# Side-chain replacements in a minibinder against MinC

A tyrosine on a strand of MinC, a probable bacterial septum site-determining protein, offered a binder both its aromatic ring and its backbone. Nearby lay a leucine-rich surface bordered by charged residues, which the starting design, a 69-residue minibinder, met with two of its three helices.

Target sequence: MIADRQACFQLKASFFPCTILQISHYDLNQLEQQLFATIQRAPNFFLGSPVIIDLEKIKDLTTVDFSQLKKVLINSSLVPMGIRNGSEKQHIAAVSAGLPVVTIGKNSKETTQPTTEPEKQVAQPSTPGSKLVTTPIRSGMQIYAKDADLIVLAPVSVGAELLADGHIHVYGPLRGRALAGVRGNKDARIFCQKLDAELVSIAGYYLVKEELQNDADGGMMQIYLENEEVKLTKCGR

Starting binder: NDMRDNLRALMRQWYENMRRRGFSDDEIEQVRAVAKQFLGSEDEDVFAEVDLFFMRAILSLREERRRRQ

The two are predicted to dock like this:
Amino acid sequence: MIADRQACFQLKASFFPCTILQISHYDLNQLEQQLFATIQRAPNFFLGSPVIIDLEKIKDLTTVDFSQLKKVLINSSLVPMGIRNGSEKQHIAAVSAGLPVVTIGKNSKETTQPTTEPEKQVAQPSTPGSKLVTTPIRSGMQIYAKDADLIVLAPVSVGAELLADGHIHVYGPLRGRALAGVRGNKDARIFCQKLDAELVSIAGYYLVKEELQNDADGGMMQIYLENEEVKLTKCGR
Amino acid sequence: NDMRDNLRALMRQWYENMRRRGFSDDEIEQVRAVAKQFLGSEDEDVFAEVDLFFMRAILSLREERRRRQ
């Protein structure tokens, strides 16, 4: 039907990476000055950037002028998309000023979920371990294995991001980005069945796609650090 | 403290690796101007945030170079 073919739009759900702007001190004049200085030093990163405002450090404030905060960011050439981690009162005020509340995404490991003090010993090695992922990791997803190795039994798409404090194992094609040894563990390694990554990193030492030689023979590849250089070799031979 | 010193060491590794890849002093300073903010964090997950930041910055600068060719 012709009317059925004239749809003007389609709604789709997706993951969208945004810059997080965490406010440490609520002083709009200082914020504006510091944003201006920061953007002038790095315009390629910030001009027109979508930003989520993180209120965690100022959650206890009873009065935040979200309309003015929004203006400061817009005047600094940022695009304020919403807020997170505020108080209930802050969330209500932000919504009234046109800043929606952004809930924490489903990319696993929350970076700052406070719990009781015993959570600090979750790094205790009763199960020092590995985080196992058996489903495909799609573009826009981030998986972080804190204090652990990451084991992926599925393809990793372009635009996916894998991080681990320890080793990363990808039993499948690695097309995204993988950062092992996040806390500076130079002994960490990345293993994959097909190395087609955008970037790989061991403890801050990296190679980009143009430096990665895809092996037409196949077989398991390992990526590791030797003498501050990232090396690629085949496993199991 | 030890965490902040380890964070500085991680960031120095990233800057040096960028320099070895031929990023200009101006490009590295742009990244450094933003990355300094991580030194004020007390969040133990800051190391992952730093790695993500540098990875994204490097990819962005590399893409910009490619468009100029």
């Amino acid at each position: 039907m012709i009317a059925d073919r004239q749809a003007c739009f389609q709604l789709k759900a997706s993951f969208f990476p945004c810059t997080i702007l965490q406010i440490s001190h609520y002083d709009l004049n200082q914020l504006e000055q510091q944003l201006f200085a920061t953007i002038q030093r790095a315009p390629n990163f910030f001009l027109g950037s979508p930003v989520i405002i993180d209120l965690e450090k100022i959650k206890d404030l009873t009065t935040v002028d979200f309309s003015q905060l929004k203006k400061v960011l817009i005047n600094s050439s940022l695009v304020p998309m919403g807020i997170r981690n505020g108080s209930e009162k802050q969330h209500i005020a932000a919504v009234s000023a046109g800043l929606p509340v952004v809930t924490i995404g489903k990319n696993s490991k929350e970076t700052t979920q406070p719990t009781t003090e015993p959570e600090k010993q979750v790094a205790q090695p009763s199960t020092p371990g590995s985080k196992l992922v058996t489903t495909p990791i799609r573009s826009g997803m981030q998986i972080y294995a804190k204090d652990a190795d990451l084991i992926v039994l599925a393809p990793v798409s372009v635009g996916a991001e894998l991080l681990a404090d320890g080793h990363i194992h990808v039993y499948g094609p690695l097309r995204g980005r993988a950062l092992a040894g996040v806390r500076g563990n130079k002994d960490a390694r990345i293993f994959c069945q097909k190395l087609d990554a955008e970037l790989v990193s061991i403890a801050g030492y990296y190679l980009v796609k143009e430096e990665l030689q895809n092996d037409a023979d196949g077989g398991m590849m390992q990526i590791y650090l030797e003498n501050e250089e990232v090396k690629l070799t085949k496993c199991g031979r | 403290n030890d965490m902040r010193d380890n964070l500085r060491a991680l960031m120095r590794q990233w800057y040096e690796n960028m320099r070895r890849r031929g990023f200009s002093d101006d490009e590295i300073e742009q990244v450094r101007a933003v990355a300094k903010q991580f030194l004020g964090s007390e969040d133990e997950d800051v190391f992952a945030e730093v790695d993500l930041f540098f990875m994204r910055a490097i990819l962005s600068l590399r893409e910009e170079r490619r468009r100029r060719q």

All structures and outcomes came from comparing computed models of the interface, not from measurement.

## Step 1: A48T

Binder Ala48, in helix 3, rested against target Tyr144. Our calculations indicated that A48T strongly disfavored complex formation. No reliable placement of the binder emerged, so contacts could not explain the loss, though threonine's β-branched side chain may have suited this helical position poorly.

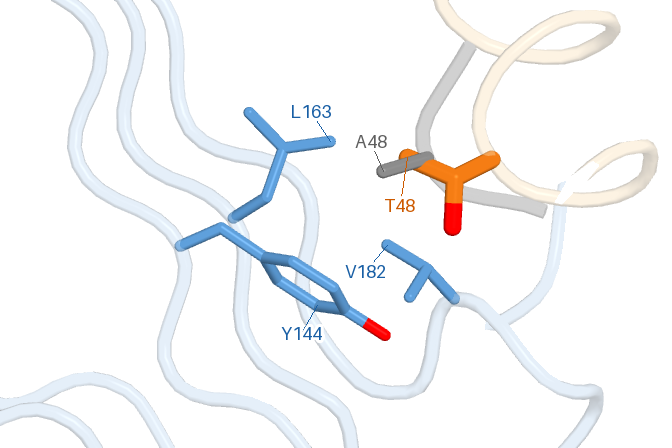
A48T, with the old side chain gray, the new one orange, and target Tyr144, Leu163 and Val182 blue. Only one of the repeated predictions is pictured each time, with dashes for its possible hydrogen bonds; some don't hold up in repeat predictions, and the text doesn't count them.

## Step 2: A33L

In helix 2, binder Ala33 touched target Arg41. The A33L change seemed to do nothing to predicted binding. Leucine met the same arginine, and its extra carbons found no new partner.

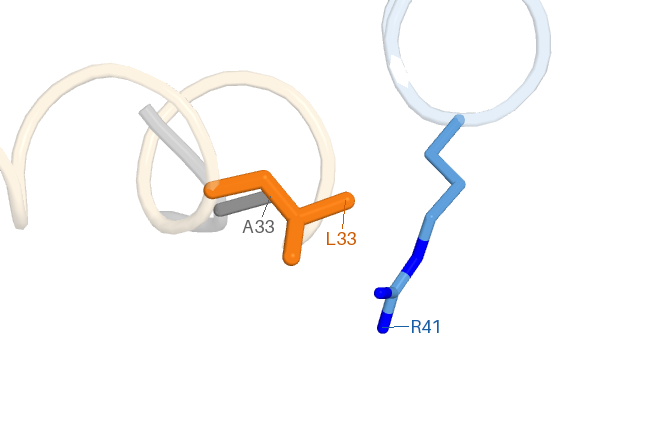
A33L beside target Arg41.

## Step 3: Q13L

Binder Gln13, in helix 1, lay against target Tyr205. Once Q13L was made, the binder was expected to grip about as tightly as the running best. Leucine touched target Gly204 and Tyr205, and binder Phe53 reached target Phe45. The amide appeared dispensable.

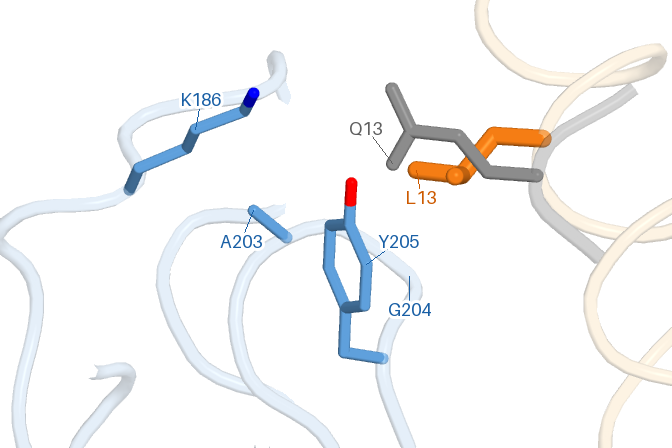
Q13L near target Gly204 and Tyr205.

## Step 4: Q13E

The Q13E variant, which put a negative charge on that same neighbor of target Tyr205, was compared with the running best. Its modelled binding was judged worse. Glutamate nevertheless hydrogen-bonded to Tyr205, and polar contacts appeared elsewhere. Since leucine was tolerated, the likely cost was partly removing a charge from water.

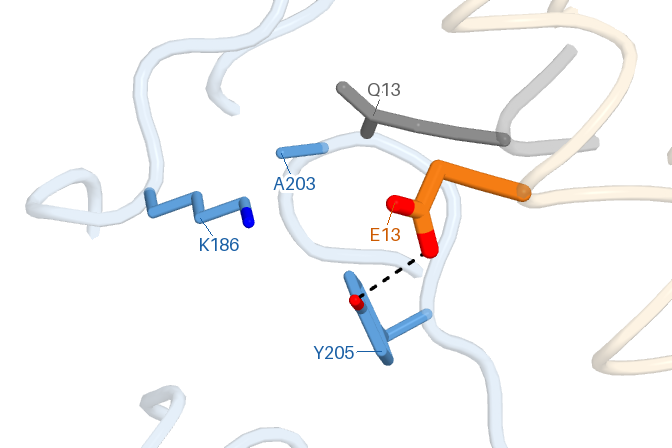
Q13E with target Lys186, Ala203 and Tyr205.

## Step 5: L59Y

Binder Leu59, in helix 3, contacted target Arg177 and Leu199. For L59Y, predicted binding was far lower. The modelled complex was too uncertain to show whether the ring or its hydroxyl was responsible.

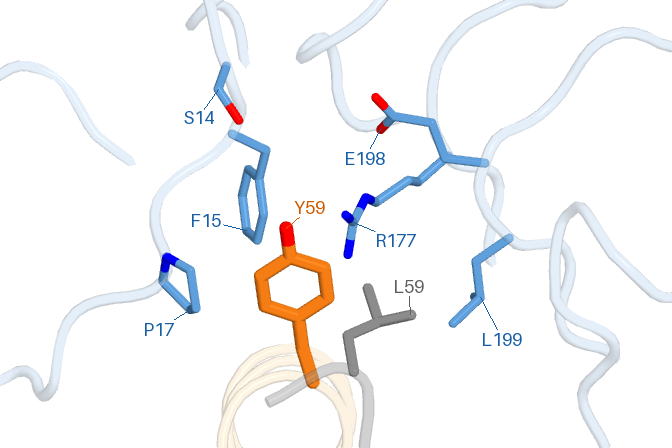
L59Y among target Arg177, Glu198 and Leu199.

## Step 6: M18F

Binder Met18, in helix 1, only grazed target Tyr206. Calculations indicated that M18F disfavored complex formation. Phenylalanine made equally little contact. Elsewhere, binder Glu44 switched its salt bridge from target Lys146 to Arg183, and binder Leu59 left target Leu199, so the rigid ring may have shifted the helices.

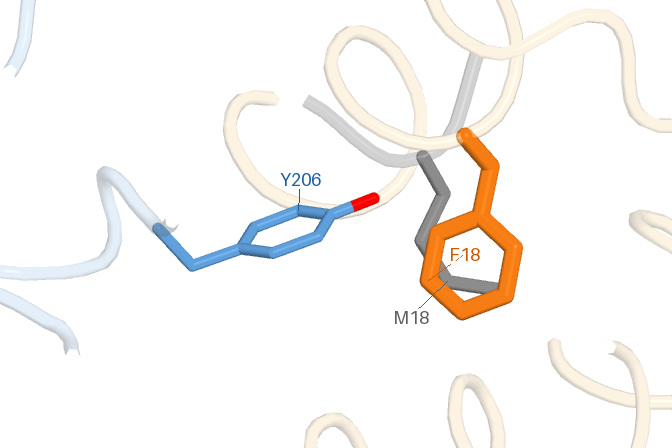
M18F beside target Tyr206.

## Step 7: R62Q

In helix 3, binder Arg62 leaned on target Val208 and formed a salt bridge with Glu210. The R62Q replacement seemed to make no difference in the predictions. Glutamine merely brushed Val208, but binder Arg66 paired with target Glu210 and binder Arg20 with target Glu228, perhaps compensating.

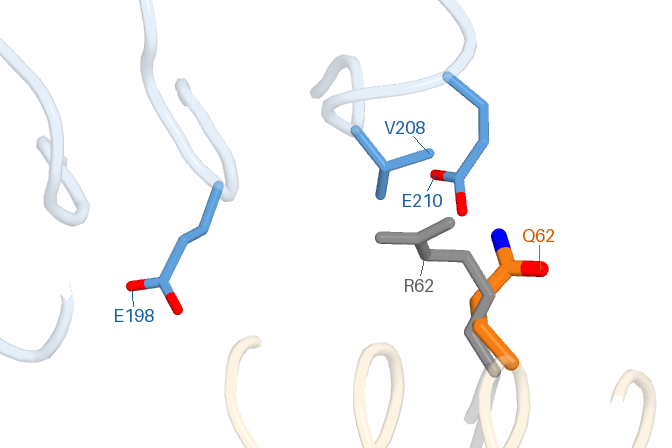
R62Q near target Val208 and Glu210.

## Step 8: A48L

A48L enlarged the binder alanine facing target Tyr144. With it in place, the binder was expected to grip more loosely than the running best. Leucine additionally reached target Leu163, but binder Asn17 and Glu44 lost their hydrogen bonds to target Gly204 and Arg183. Together with threonine's result, this suggested that a small side chain let the binder sit closer.

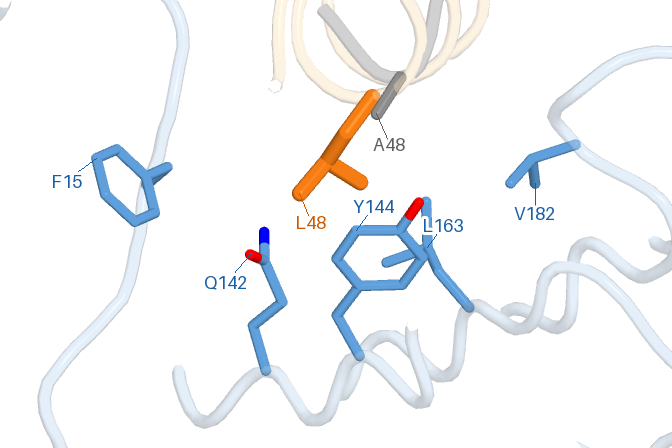
A48L with target Gln142, Tyr144 and Leu163.

## Step 9: E44L

From a loop, binder Glu44 formed a salt bridge with target Lys146, while its backbone hydrogen-bonded to target Arg183. For E44L, computed binding was lower. Leucine kept neither interaction and scarcely reached Arg183. This positively charged edge probably preferred an acidic partner.

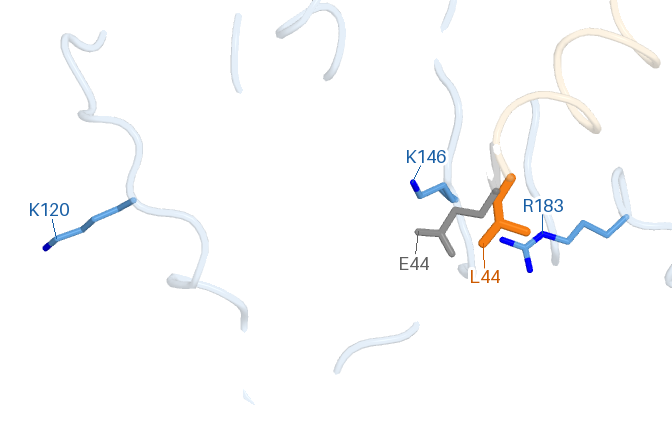
E44L near target Lys146 and Arg183.

## Step 10: D51N

Binder Asp51, in helix 3, sat against target Leu179 and Val182. Compared with the running best, still the starting design, the D51N variant was judged far better in predicted binding.

Asparagine kept both contacts and added a hydrogen bond to the Val182 backbone, while binder Trp14 gained contact with target Ser201. An amide is about the size of a carboxylate, but it is neutral and can donate hydrogen bonds, so it was probably easier to bury on this nonpolar patch. D51N was carried forward.

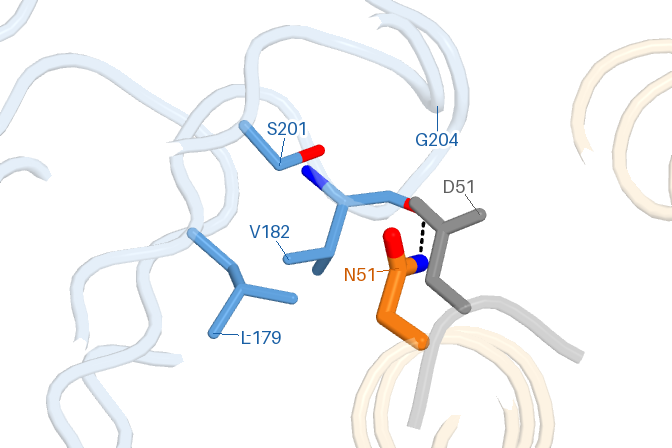
D51N with target Leu179, Val182 and Ser201.

## Step 11: L59F

On the D51N design, phenylalanine replaced binder Leu59, which touched target Arg177 and Leu199. Our calculations indicated that L59F was neutral toward complex formation. The ring kept both partners and added target Glu198. Its tolerance hinted that tyrosine's hydroxyl had caused the earlier loss, although tyrosine was tried before D51N. Leucine stayed.

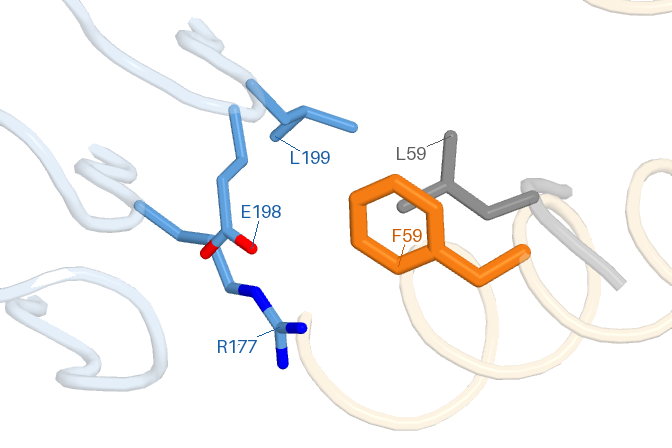
L59F among target Arg177, Glu198 and Leu199.

## Step 12: M55W

Binder Met55, in helix 3, nestled among target Glu161, Arg177, Leu179 and Leu199. The M55W change seemed to hurt predicted binding badly. Tryptophan kept only Arg177 and Leu199, and binder Trp14 lost target Leu179 and Ser201. Flexible methionine apparently fitted a space that a broad, rigid ring could not occupy without disturbing its neighbors.

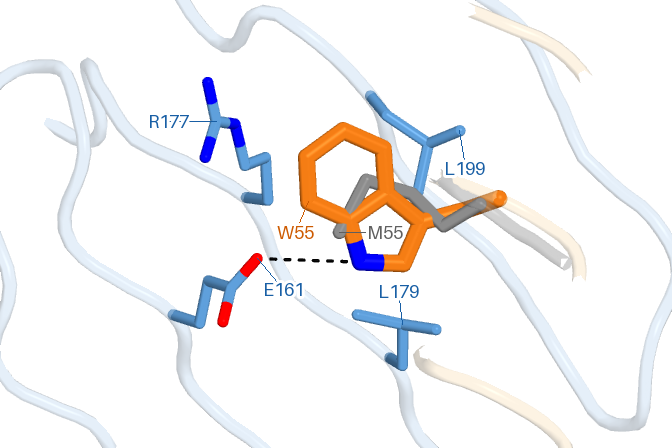
M55W with target Glu161, Arg177, Leu179 and Leu199.

## Step 13: R21H

Binder Arg21, in helix 1, lay on target Tyr206, hydrogen-bonded to its backbone and formed a salt bridge with target Glu211. Once R21H was made, the binder was expected to grip more tightly than the running best.

Histidine preserved the packing and the backbone bond, and in place of the salt bridge it hydrogen-bonded to the side chains of Tyr206 and Glu211. Its compact ring may have had less freedom to lose on binding than arginine's long chain. R21H joined D51N in the running best.

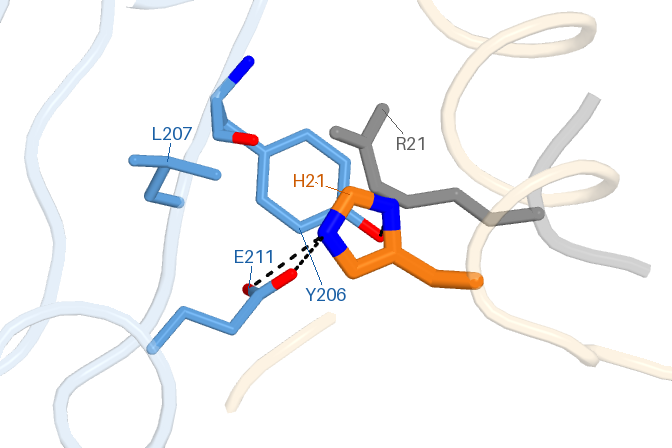
R21H near target Tyr206, Leu207 and Glu211.

## Step 14: L59F with D51N and R21H

Binder Leu59, still against target Arg177 and Leu199, was again replaced by phenylalanine. The variant's modelled binding was judged equivalent to that of the running best. The ring again reached target Glu198, while binder Leu52 lost target Glu161 and binder Arg20 paired with target Glu228. Gains and losses may have cancelled, and leucine was retained.

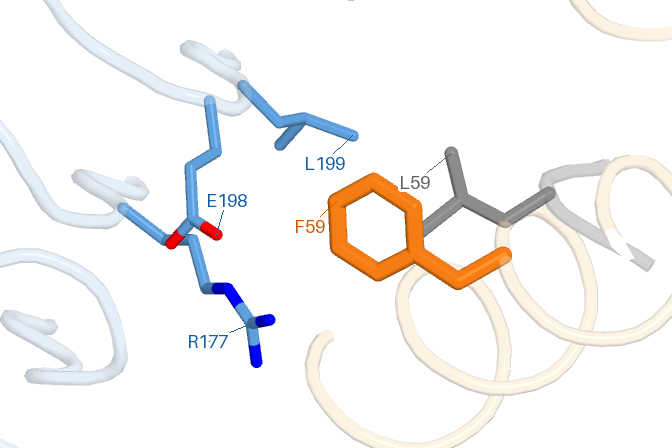
L59F beside target Arg177, Glu198 and Leu199.

## Step 15: D45N

Early in helix 3, binder Asp45 formed a salt bridge with target Lys146. For D45N, predicted binding held steady. Asparagine hydrogen-bonded to that lysine and touched target Tyr144, so a neutral polar group seemed sufficient with binder Glu44 next door. The replacement was not kept.

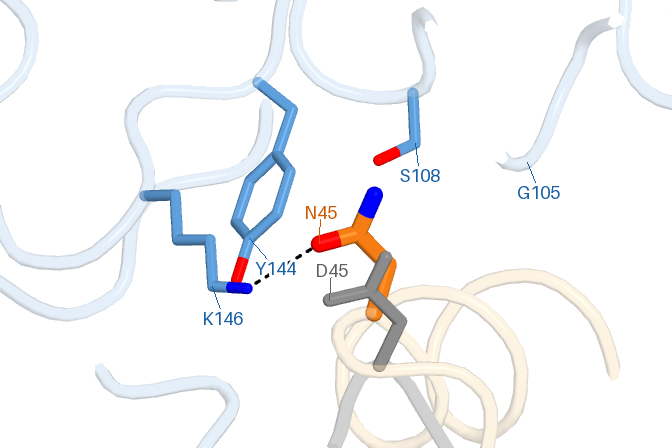
D45N near target Tyr144 and Lys146.

## Step 16: W14Q

Binder Trp14, in helix 1, spanned target Leu179, Ser201, Gly204 and Tyr206. Calculations indicated that W14Q strongly disfavored complex formation. Glutamine retained only Gly204, hydrogen-bonding to its backbone, and binder Asn51 lost its packing against target Leu179 and Val182. The large ring probably both covered this surface and supported the neighboring contacts.

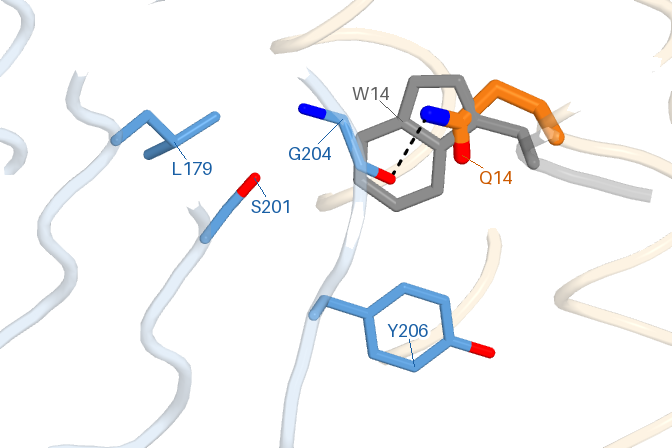
W14Q with target Leu179, Ser201, Gly204 and Tyr206.

## The final design: D51N and R21H

The best design overall carried D51N and R21H. Its interface was modelled with confidence, and its predicted binding was far better than at the start.

Final binder: NDMRDNLRALMRQWYENMRRHGFSDDEIEQVRAVAKQFLGSEDEDVFAEVNLFFMRAILSLREERRRRQ

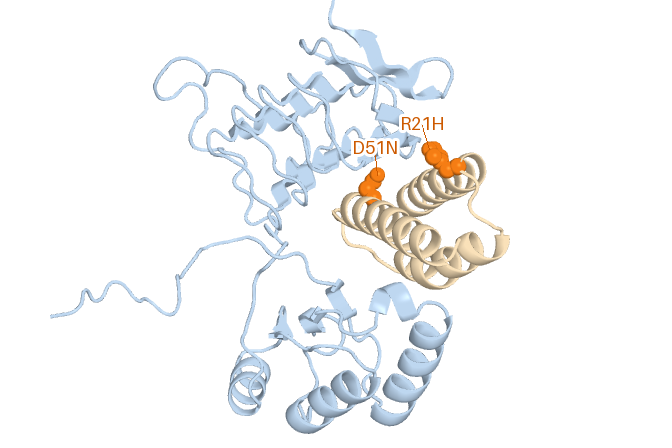
The whole final complex, with the target pale blue, the binder pale orange, and the side chains changed by D51N and R21H as orange spheres.

## What MinC wanted from a binder

The predictions favored a closely fitted core built from binder helices 1 and 3: a large aromatic at position 14, small alanine at 48, a neutral amide at 51 and flexible methionine at 55. Around it, they favored histidine at 21, bonding to target Tyr206 and Glu211, and an acid at 44, facing target Lys146. Binder position 59 accepted leucine or phenylalanine, while 13 and 33 tolerated leucine, and 45 and 62 tolerated amides.

The models argued against negative charge at binder positions 13 and 51, larger side chains at 48 and 55, phenylalanine at 18, tyrosine at 59, and giving up Trp14 or Glu44. Extra contacts alone did not ensure better predicted binding. Both favorable replacements preserved existing packing while adding hydrogen bonds.